The target is a SET domain-containing protein from Gammaproteobacteria.

Target sequence: MSEHYLRDDLVEVRNSEVHGRGLFASRDIARNTELGQCKVKPAKGSGPYVLWLDDEGEERYRVLCDLRFINHNKRANVAYYDDLTVVALKKIKAGDELFHDYGEEWT

Starting nanobody binder: EVQLVESGGGVVQPGGSLRLSCAASGFSVRYFRMYWYRQAAGIERELIASISSNGYANYVDSVKGRFTISRDNSENTMYLQMNSLRAEDTGLYYCAARRRIVGGRRTEEYWGQGTLVTVSS

This is the structural model for those sequences.
């Protein structure tokens, strides 16, 4: 649907140890749990919190909700999907940071 | 078993209307971008309309204002309402569903077998 939401019973924003913020599990999260659907606005550039839905960058959105705080790591435990949902790829233990990998094709 | 099945094709006169359906089984269309393609004889299959999981529709210029794509997630079905049909709209109409990880390779893609639309007097 077009509504956005966040499972704020499962995740919370915390300060990163080094710089900035991250999104963390507040409880254990089972594999395949849907964590929310991003609140977005269309974007024309790159820049912080911008998702590219196609390889050419013709469809881009800036994430406006707390799902924007998911940091990049090659050992990802969540993914954004092109329906703008965020889903756990594996079990995530309480206290662990959520990470996404925005692509093997970006090397 | 995953399937997409198109229906609603047929023979219609220029200026007429048809409504195509694309019914999914084995997965929920709710999370997918849905697409209509058409293929005229001797030509490569072309995308004509798409609808995001949120319901945002896009069209190629040749069908804008005449075709309307829609979805009904409770019926697990997508539709294409085709009005003001022209001879050039004749072809085999395919639906497709795609869902992928942002920044990743394609993760899920399904195709239907097609339904024939013939616009002739």
């Amino acid at each position: 649907m077009s509504e956005h939401y966040l499972r704020d019973d499962l995740v919370e924003v915390r300060n990163s140890e080094v710089h900035g913020r991250g999104l963390f599990a507040s409880r254990d999260i089972a594999r395949n749990t849907e964590l929310g659907q991003c609140k977005v606005k269309p974007a024309k550039g790159s820049g912080p919190y911008v998702l590219w839905l196609d390889d050419e960058g013709e469809e881009r959105y800036r994430v406006l909700c707390d799902l924007r705080f998911i940091n990049h790591n090659k050992r990802a435990n969540v993914a954004y999907y092109d329906d703008l949902t965020v889903v756990a790829l594996k079990k995530i233990k309480a206290g662990d940071e959520l990470f996404h990998d925005y692509g093997e094709e970006w090397t | 078993e995953v399937q997409l099945v198109e229906s609603g094709g047929g023979v219609v006169q220029p200026g007429g209307s048809l409504r195509l359906s694309c019914a999914a089984s084995g997965f929920s269309v709710r999370y997918f971008r849905m697409y209509w393609y058409r293929q005229a004889a001797g030509i490569e299959r072309e995308l004509i309309a798409s609808i995001s999981s949120n319901g945002y529709a896009n069209y190629v210029d040749s069908v804008k204002g005449r075709f309307t794509i829609s979805r009904d997630n409770s019926e697990n079905t997508m539709y294409l309402q085709m009005n003001s049909l022209r001879a050039e709209d004749t072809g085999l109409y395919y639906c497709a569903a795609r869902r992928r990880i942002v920044g990743g390779r394609r993760t899920e893609e399904y195709w239907g077998q097609g339904t024939l639309v013939t616009v002739s007097s």

All structures and binding effects here are computed predictions that only experiments could confirm.

What happens when the binder receives p.Tyr31Trp + p.Arg99Lys + p.Thr107Ile? The combination is predicted to impair binding, so the starting design stays. Tyr31 in CDR1 originally rests against target Asp83. In CDR3, Arg99 lies against target Tyr81, forms a salt bridge with Asp83 and hydrogen-bonds to Thr85, while binder Thr107 has no steady partner. The variant cannot be placed reliably on the target. Lysine may fail to reproduce arginine's several interactions, but no substitution is tested alone.

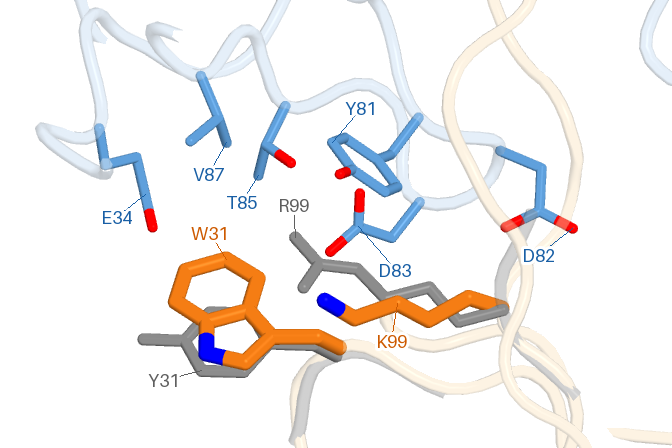
Substitutions p.Arg99Lys + p.Tyr31Trp are overlaid on the earlier pose, with old side chains gray, new ones orange and target residues, including Tyr81, Asp83 and Thr85, blue. Dashes in these pictures mark polar contacts in a single prediction; the text counts only contacts that most of the models share.

How does p.Arg33Lys, in CDR1, affect the design? This variant is predicted to bind more weakly and is set aside. Binder Arg33 forms salt bridges with target Glu59 and Asp82, whereas lysine yields no dependable model of the complex. Since the charge is preserved, arginine's reach and broad, hydrogen-bonding guanidinium group probably matter.

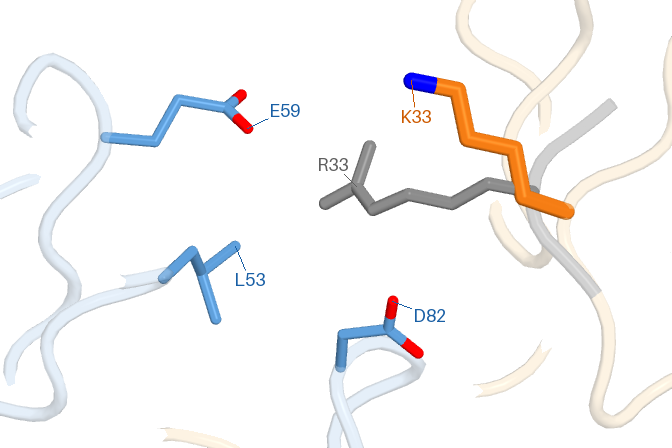
Substitution p.Arg33Lys is shown with target Leu53, Glu59 and Asp82.

What does p.Arg30Gly do in the same loop? It is expected to hurt and is not kept. Binder Arg30 has no steady contact with the target, yet the glycine variant's position becomes uncertain. The contacts do not explain this, although losing positive charge near an acidic surface could contribute.

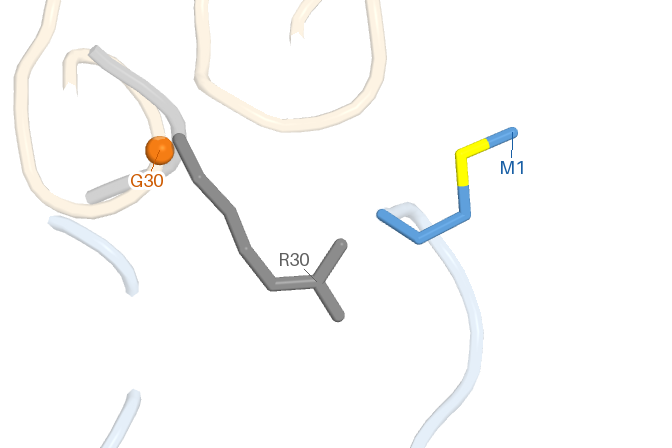
Substitution p.Arg30Gly is overlaid on the earlier pose, near target Met1.

How does p.Ser53Asn + p.Arg99Trp + p.Gly103Leu fare? It underperforms in silico and is dropped. In the starting binder, Ser53 of CDR2 sits against target Asp83, and Gly103 of CDR3 only grazes target Tyr102 and Gly103. Tryptophan cannot keep the salt bridge from binder Arg99 to target Asp83. That is one plausible cost, but with simultaneous changes and no trustworthy bound structure, the cause stays open.

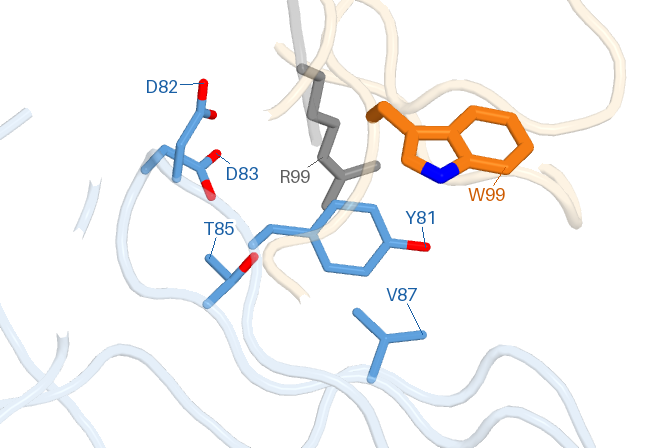
Substitution p.Arg99Trp is shown with target residues including Tyr81, Asp83 and Thr85.

What follows from p.Val102Arg in CDR3? This substitution is predicted to diminish binding, so valine stays. Binder Val102 nestles against target Leu51, Tyr80 and Tyr81, and its backbone hydrogen-bonds to that of Tyr80. With arginine, no convincing bound arrangement emerges. A long, charged side chain probably suits this largely hydrophobic patch of strands poorly.

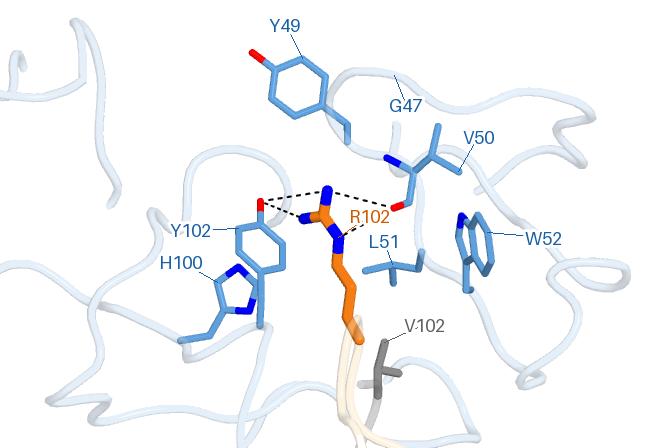
Substitution p.Val102Arg is shown with target residues including Leu51, Trp52 and His100.

What is the effect of p.Tyr56Gly + p.Gly104Asn + p.Arg105Ser? Together they are predicted to impair binding, and none is carried forward. Binder Tyr56 in CDR2 and Gly104 in CDR3 have no steady partners, and Arg105 merely brushes target Glu104. Such sparse contacts do not account for the variant's uncertain placement; altered loop flexibility or lost charge might.

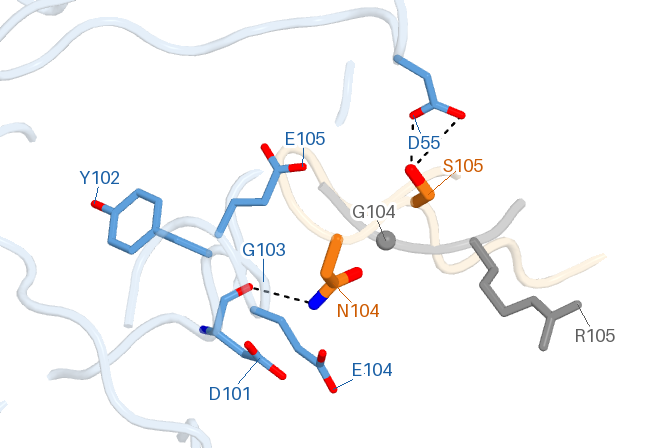
Substitutions p.Gly104Asn + p.Arg105Ser are shown with target residues including Asp55, Glu104 and Glu105.

How does an aromatic side chain perform in p.Arg33Trp? Weaker binding is predicted, and arginine is retained. Tryptophan cannot form the salt bridges that binder Arg33 makes with target Glu59 and Asp82, and the complex is no longer modelled reliably. Alongside the lysine result, this suggests that the site favors both the charge and the shape of arginine.

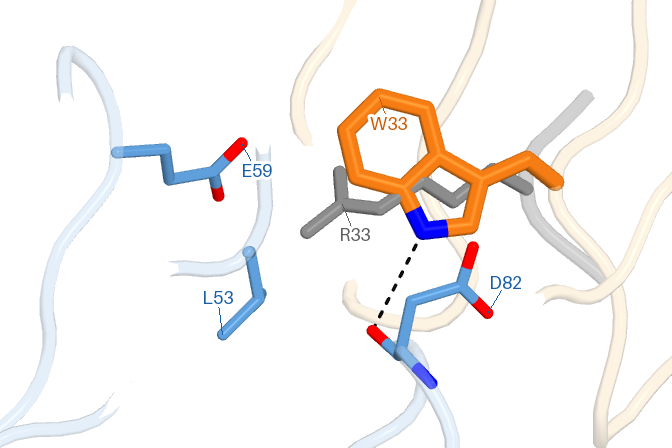
Substitution p.Arg33Trp is shown with target Leu53, Glu59 and Asp82.

What comes of p.Asn54Lys + p.Arg98Tyr + p.Val102Leu? The set is expected to hurt and is discarded. Beforehand, binder Asn54 in CDR2 skims target Ser2, Gln37, Asp83 and Leu84, while binder Arg98 in CDR3 has no steady contact. Leucine at binder position 102 stays hydrophobic but might fit target Leu51, Tyr80 and Tyr81 differently from valine. The variant has no clear binding position, and this round cannot separate the three effects.

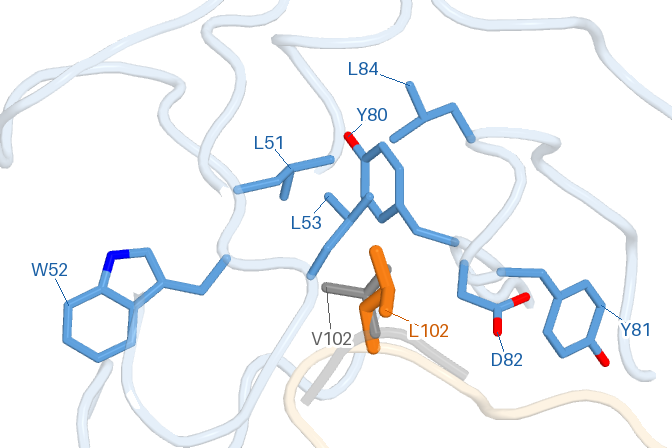
Substitution p.Val102Leu is shown with target residues including Leu51, Tyr80 and Tyr81.

What does a small polar side chain do in p.Arg30Ser? It underperforms in silico, leaving the starting sequence as the best design so far. As with glycine, there is no steady contact to lose, yet the binder's placement becomes doubtful. Glycine's flexibility alone cannot explain both results, so Arg30 may contribute through long-range attraction or by supporting CDR1.

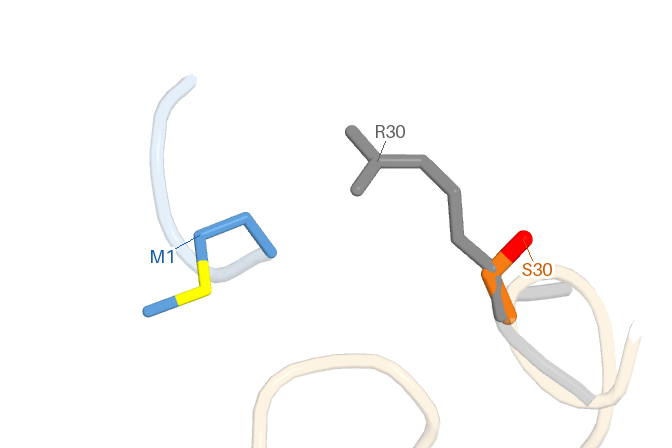
Substitution p.Arg30Ser is overlaid on the earlier pose, near target Met1.

How does the design respond to p.Asn54Gln in CDR2? It is predicted to bind far more tightly and becomes the best design so far. Where asparagine only skims target Ser2, Gln37, Asp83 and Leu84, glutamine settles against Leu84. It keeps the neutral amide and adds a methylene group, which plausibly supplies the reach needed to pack against this strand residue.

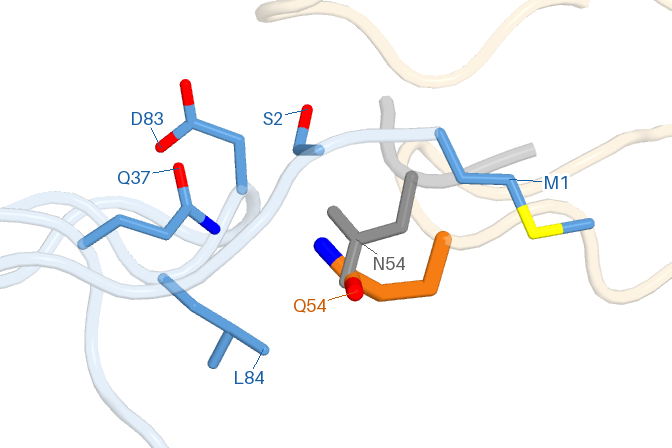
Substitution p.Asn54Gln is shown with target residues including Gln37, Asp83 and Leu84.

With Gln54 in the binder, what does p.Arg100Lys do in CDR3? Predicted binding is about the same, so arginine stays. Lysine loses a hydrogen bond to the backbone of target Leu53 but gains packing against Asp82. Both residues use their own backbone to hydrogen-bond with the backbone and side chain of target Asp82, which may be why the exchange is tolerated.

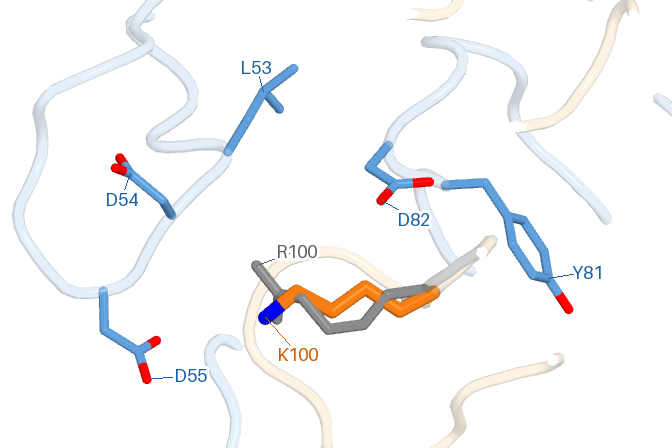
Substitution p.Arg100Lys is shown with target residues including Leu53, Asp55 and Asp82.

How does p.Tyr31Arg + p.Tyr56Phe + p.Asn58Lys fare across CDR1 and CDR2? The combination is predicted to improve binding, and all three substitutions are carried forward. Binder Tyr31 by now hydrogen-bonds to target Glu34 and rests against Asp83 and Thr85; arginine keeps that packing and forms salt bridges with Glu34 and Asp83. Binder positions 56 and 58 previously lack steady partners. Now Phe56 lies against target Glu58 and Glu59, and Lys58 pairs with target Asp54, Glu56 and Glu58.

Elsewhere, binder Ser52 gains a hydrogen bond to target Glu59, binder Gln54 reaches target Tyr61, and binder Arg33 replaces Arg100 in bonding to the backbone of target Leu53. Matching positive charges to acidic loops is a likely benefit, though the credit belongs to the set.

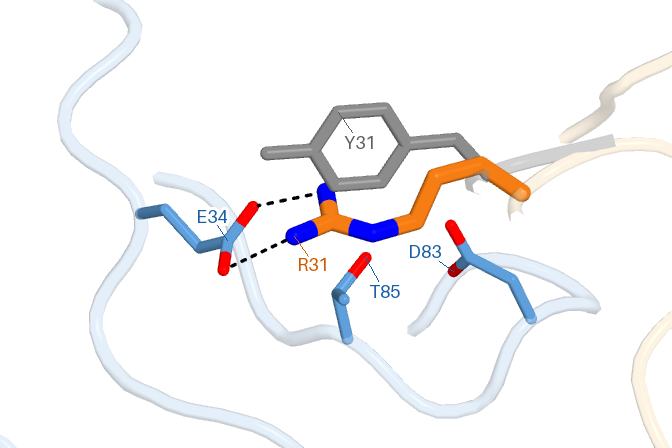
Substitution p.Tyr31Arg is shown with target Glu34, Asp83 and Thr85.

What happens when p.Ser53Ala removes a hydroxyl from CDR2? Binding is expected to change little, and serine is retained. Both side chains sit against target Asp83, suggesting that a small residue is enough for this contact in the current design.

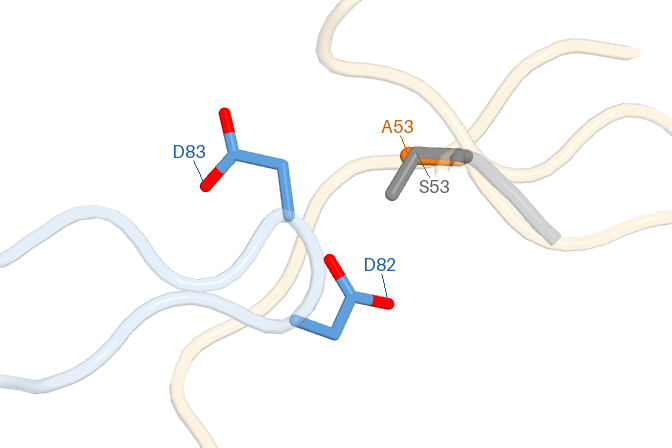
Substitution p.Ser53Ala is shown with target Asp82 and Asp83.

How does p.Ile101Leu, in CDR3, compare with the best design so far? The two perform about equally in silico, so isoleucine stays. Either isomer covers target Ala79 and Tyr81, consistent with a hydrophobic site that accepts different branching. Nearby, binder Arg99 gains a salt bridge to target Glu34 and loses its hydrogen bond to Thr85. The links from binder Arg33 to target Leu53 and from binder Arg100 to target Asp55 also disappear, with no clear net cost.

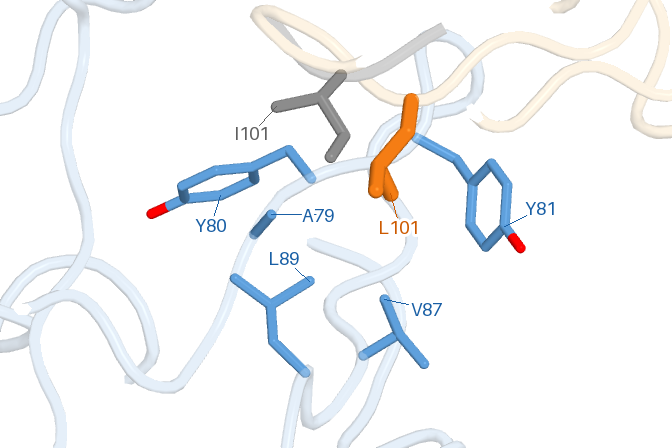
Substitution p.Ile101Leu is shown with target residues including Ala79, Tyr81 and Leu89.

What is the effect of shortening a CDR3 side chain with p.Arg100Ser? It is predicted to be roughly neutral and is not adopted. The salt bridge that binder Arg100 makes with target Asp55 in this design is lost, but its backbone hydrogen bonds to target Asp82 persist. As in the lysine round, the main chain seems to matter more here than the side chain.

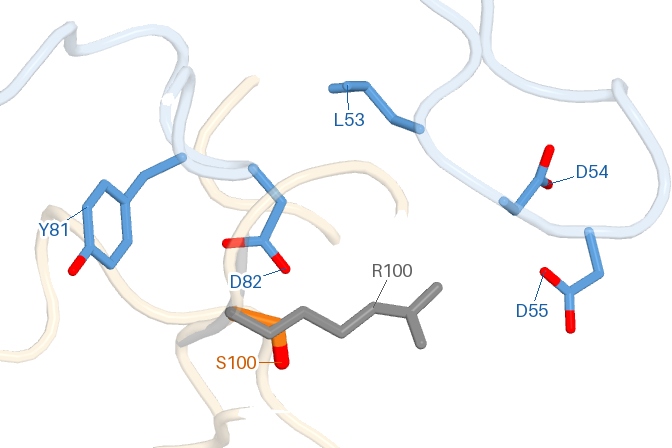
Substitution p.Arg100Ser is shown with target residues including Asp55 and Asp82.

What does p.Arg31Asn do in CDR1? It leaves predicted binding essentially unchanged, and arginine remains. Asparagine gives up the salt bridges to target Glu34 and Asp83 and the contact with Thr85, but still rests against Asp83 and hydrogen-bonds to it. Positive charge at binder position 31 thus appears dispensable, a reason not to credit the earlier combined gain to Arg31 alone.

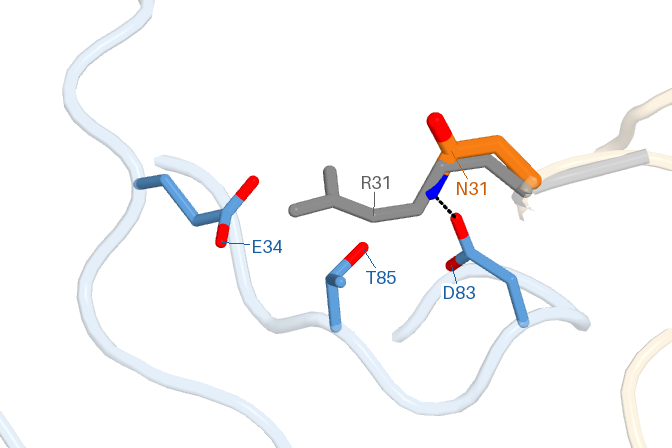
Substitution p.Arg31Asn is shown with target Glu34, Asp83 and Thr85.

How does p.Ser28Leu, also in CDR1, affect the design? It is predicted to boost binding and joins the best design so far. Neither serine nor leucine steadily touches the target, so direct contact does not explain the gain. Elsewhere, binder Ser53 gains a hydrogen bond to the backbone of target Asp82, binder Lys58 packs against target Glu58, and the backbone of binder Val102 bonds to target His100. Leucine may act indirectly by adjusting how the loops sit.

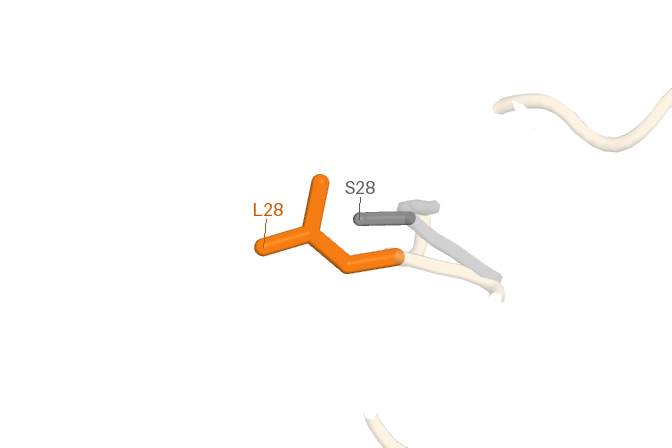
Substitution p.Ser28Leu is shown with no target residue close enough to be drawn.

What results from p.Ser53Ala + p.Arg100Lys + p.Glu109Phe? This variant is predicted to bind more weakly and is not kept. Binder Ala53 still touches target Asp83 but cannot make serine's hydrogen bond to the Asp82 backbone. Binder Lys100 keeps the salt bridge to target Asp55 and gains a bond to the Leu53 backbone, but loses one to the Asp82 side chain. Neither residue at CDR3 position 109 has a steady partner. Binder Val102 gains packing with target Leu51 and Asp82, while binder Thr107 loses contact with target Tyr81. The first two substitutions are each about neutral in earlier designs, but the background has changed, so Phe109 cannot be singled out.

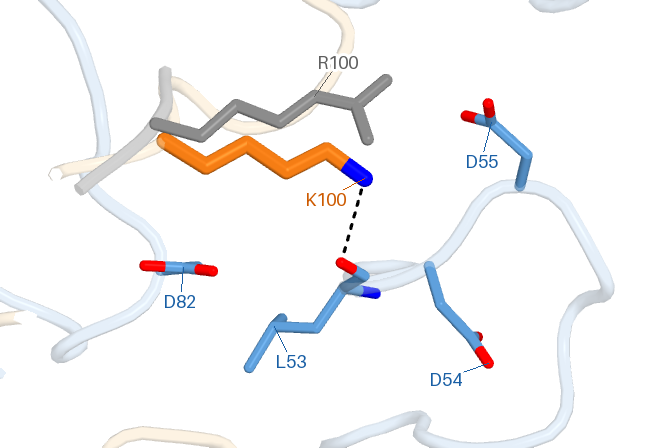
Substitution p.Arg100Lys is shown with target Leu53, Asp54, Asp55 and Asp82.

The best design overall carries p.Ser28Leu + p.Tyr31Arg + p.Asn54Gln + p.Tyr56Phe + p.Asn58Lys. It is predicted to bind far more tightly than the starting nanobody, and its interface is modelled with confidence.

Final sequence: EVQLVESGGGVVQPGGSLRLSCAASGFLVRRFRMYWYRQAAGIERELIASISSQGFAKYVDSVKGRFTISRDNSENTMYLQMNSLRAEDTGLYYCAARRRIVGGRRTEEYWGQGTLVTVSS

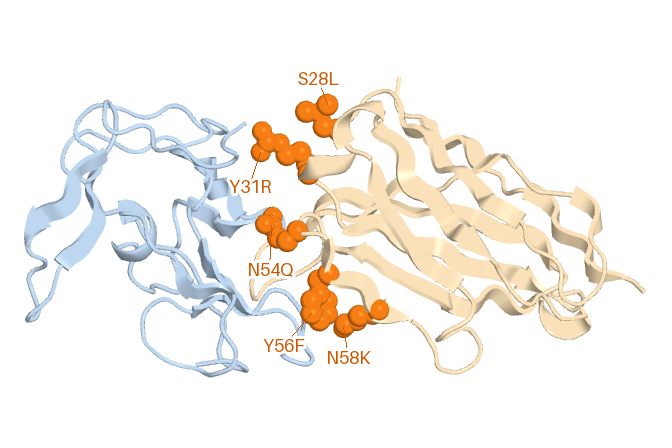
The whole final complex shows the target in pale blue and the binder in pale orange, with side chains that differ from the start as orange spheres.

For this target, the predictions favor a binder that covers the exposed strands and offers positive charge to the acidic loops. In CDR3, that means hydrophobic side chains at positions 101 (isoleucine or leucine) and 102 (valine) against target Ala79, Tyr80 and Tyr81, with Arg99 reaching target Asp83 and backbone hydrogen bonds to target Tyr80 and Asp82. Binder Gln54, against target Tyr61 and Leu84, brings the largest predicted gain. The target's acidic stretch from Asp54 to Glu59 is met by binder Arg33, Ser52, Phe56 and Lys58, though the last two are supported only as a set with Arg31. Binder Leu28 appears to help indirectly, while positions 31, 53 and 100 tolerate the single substitutions tried.

The predictions argue against replacing binder Arg33, even with lysine, putting arginine at position 102, or trading Arg30 for a small neutral residue despite its lack of steady contacts. Replacing binder Arg99 also looks risky, although that evidence comes only from combined substitutions.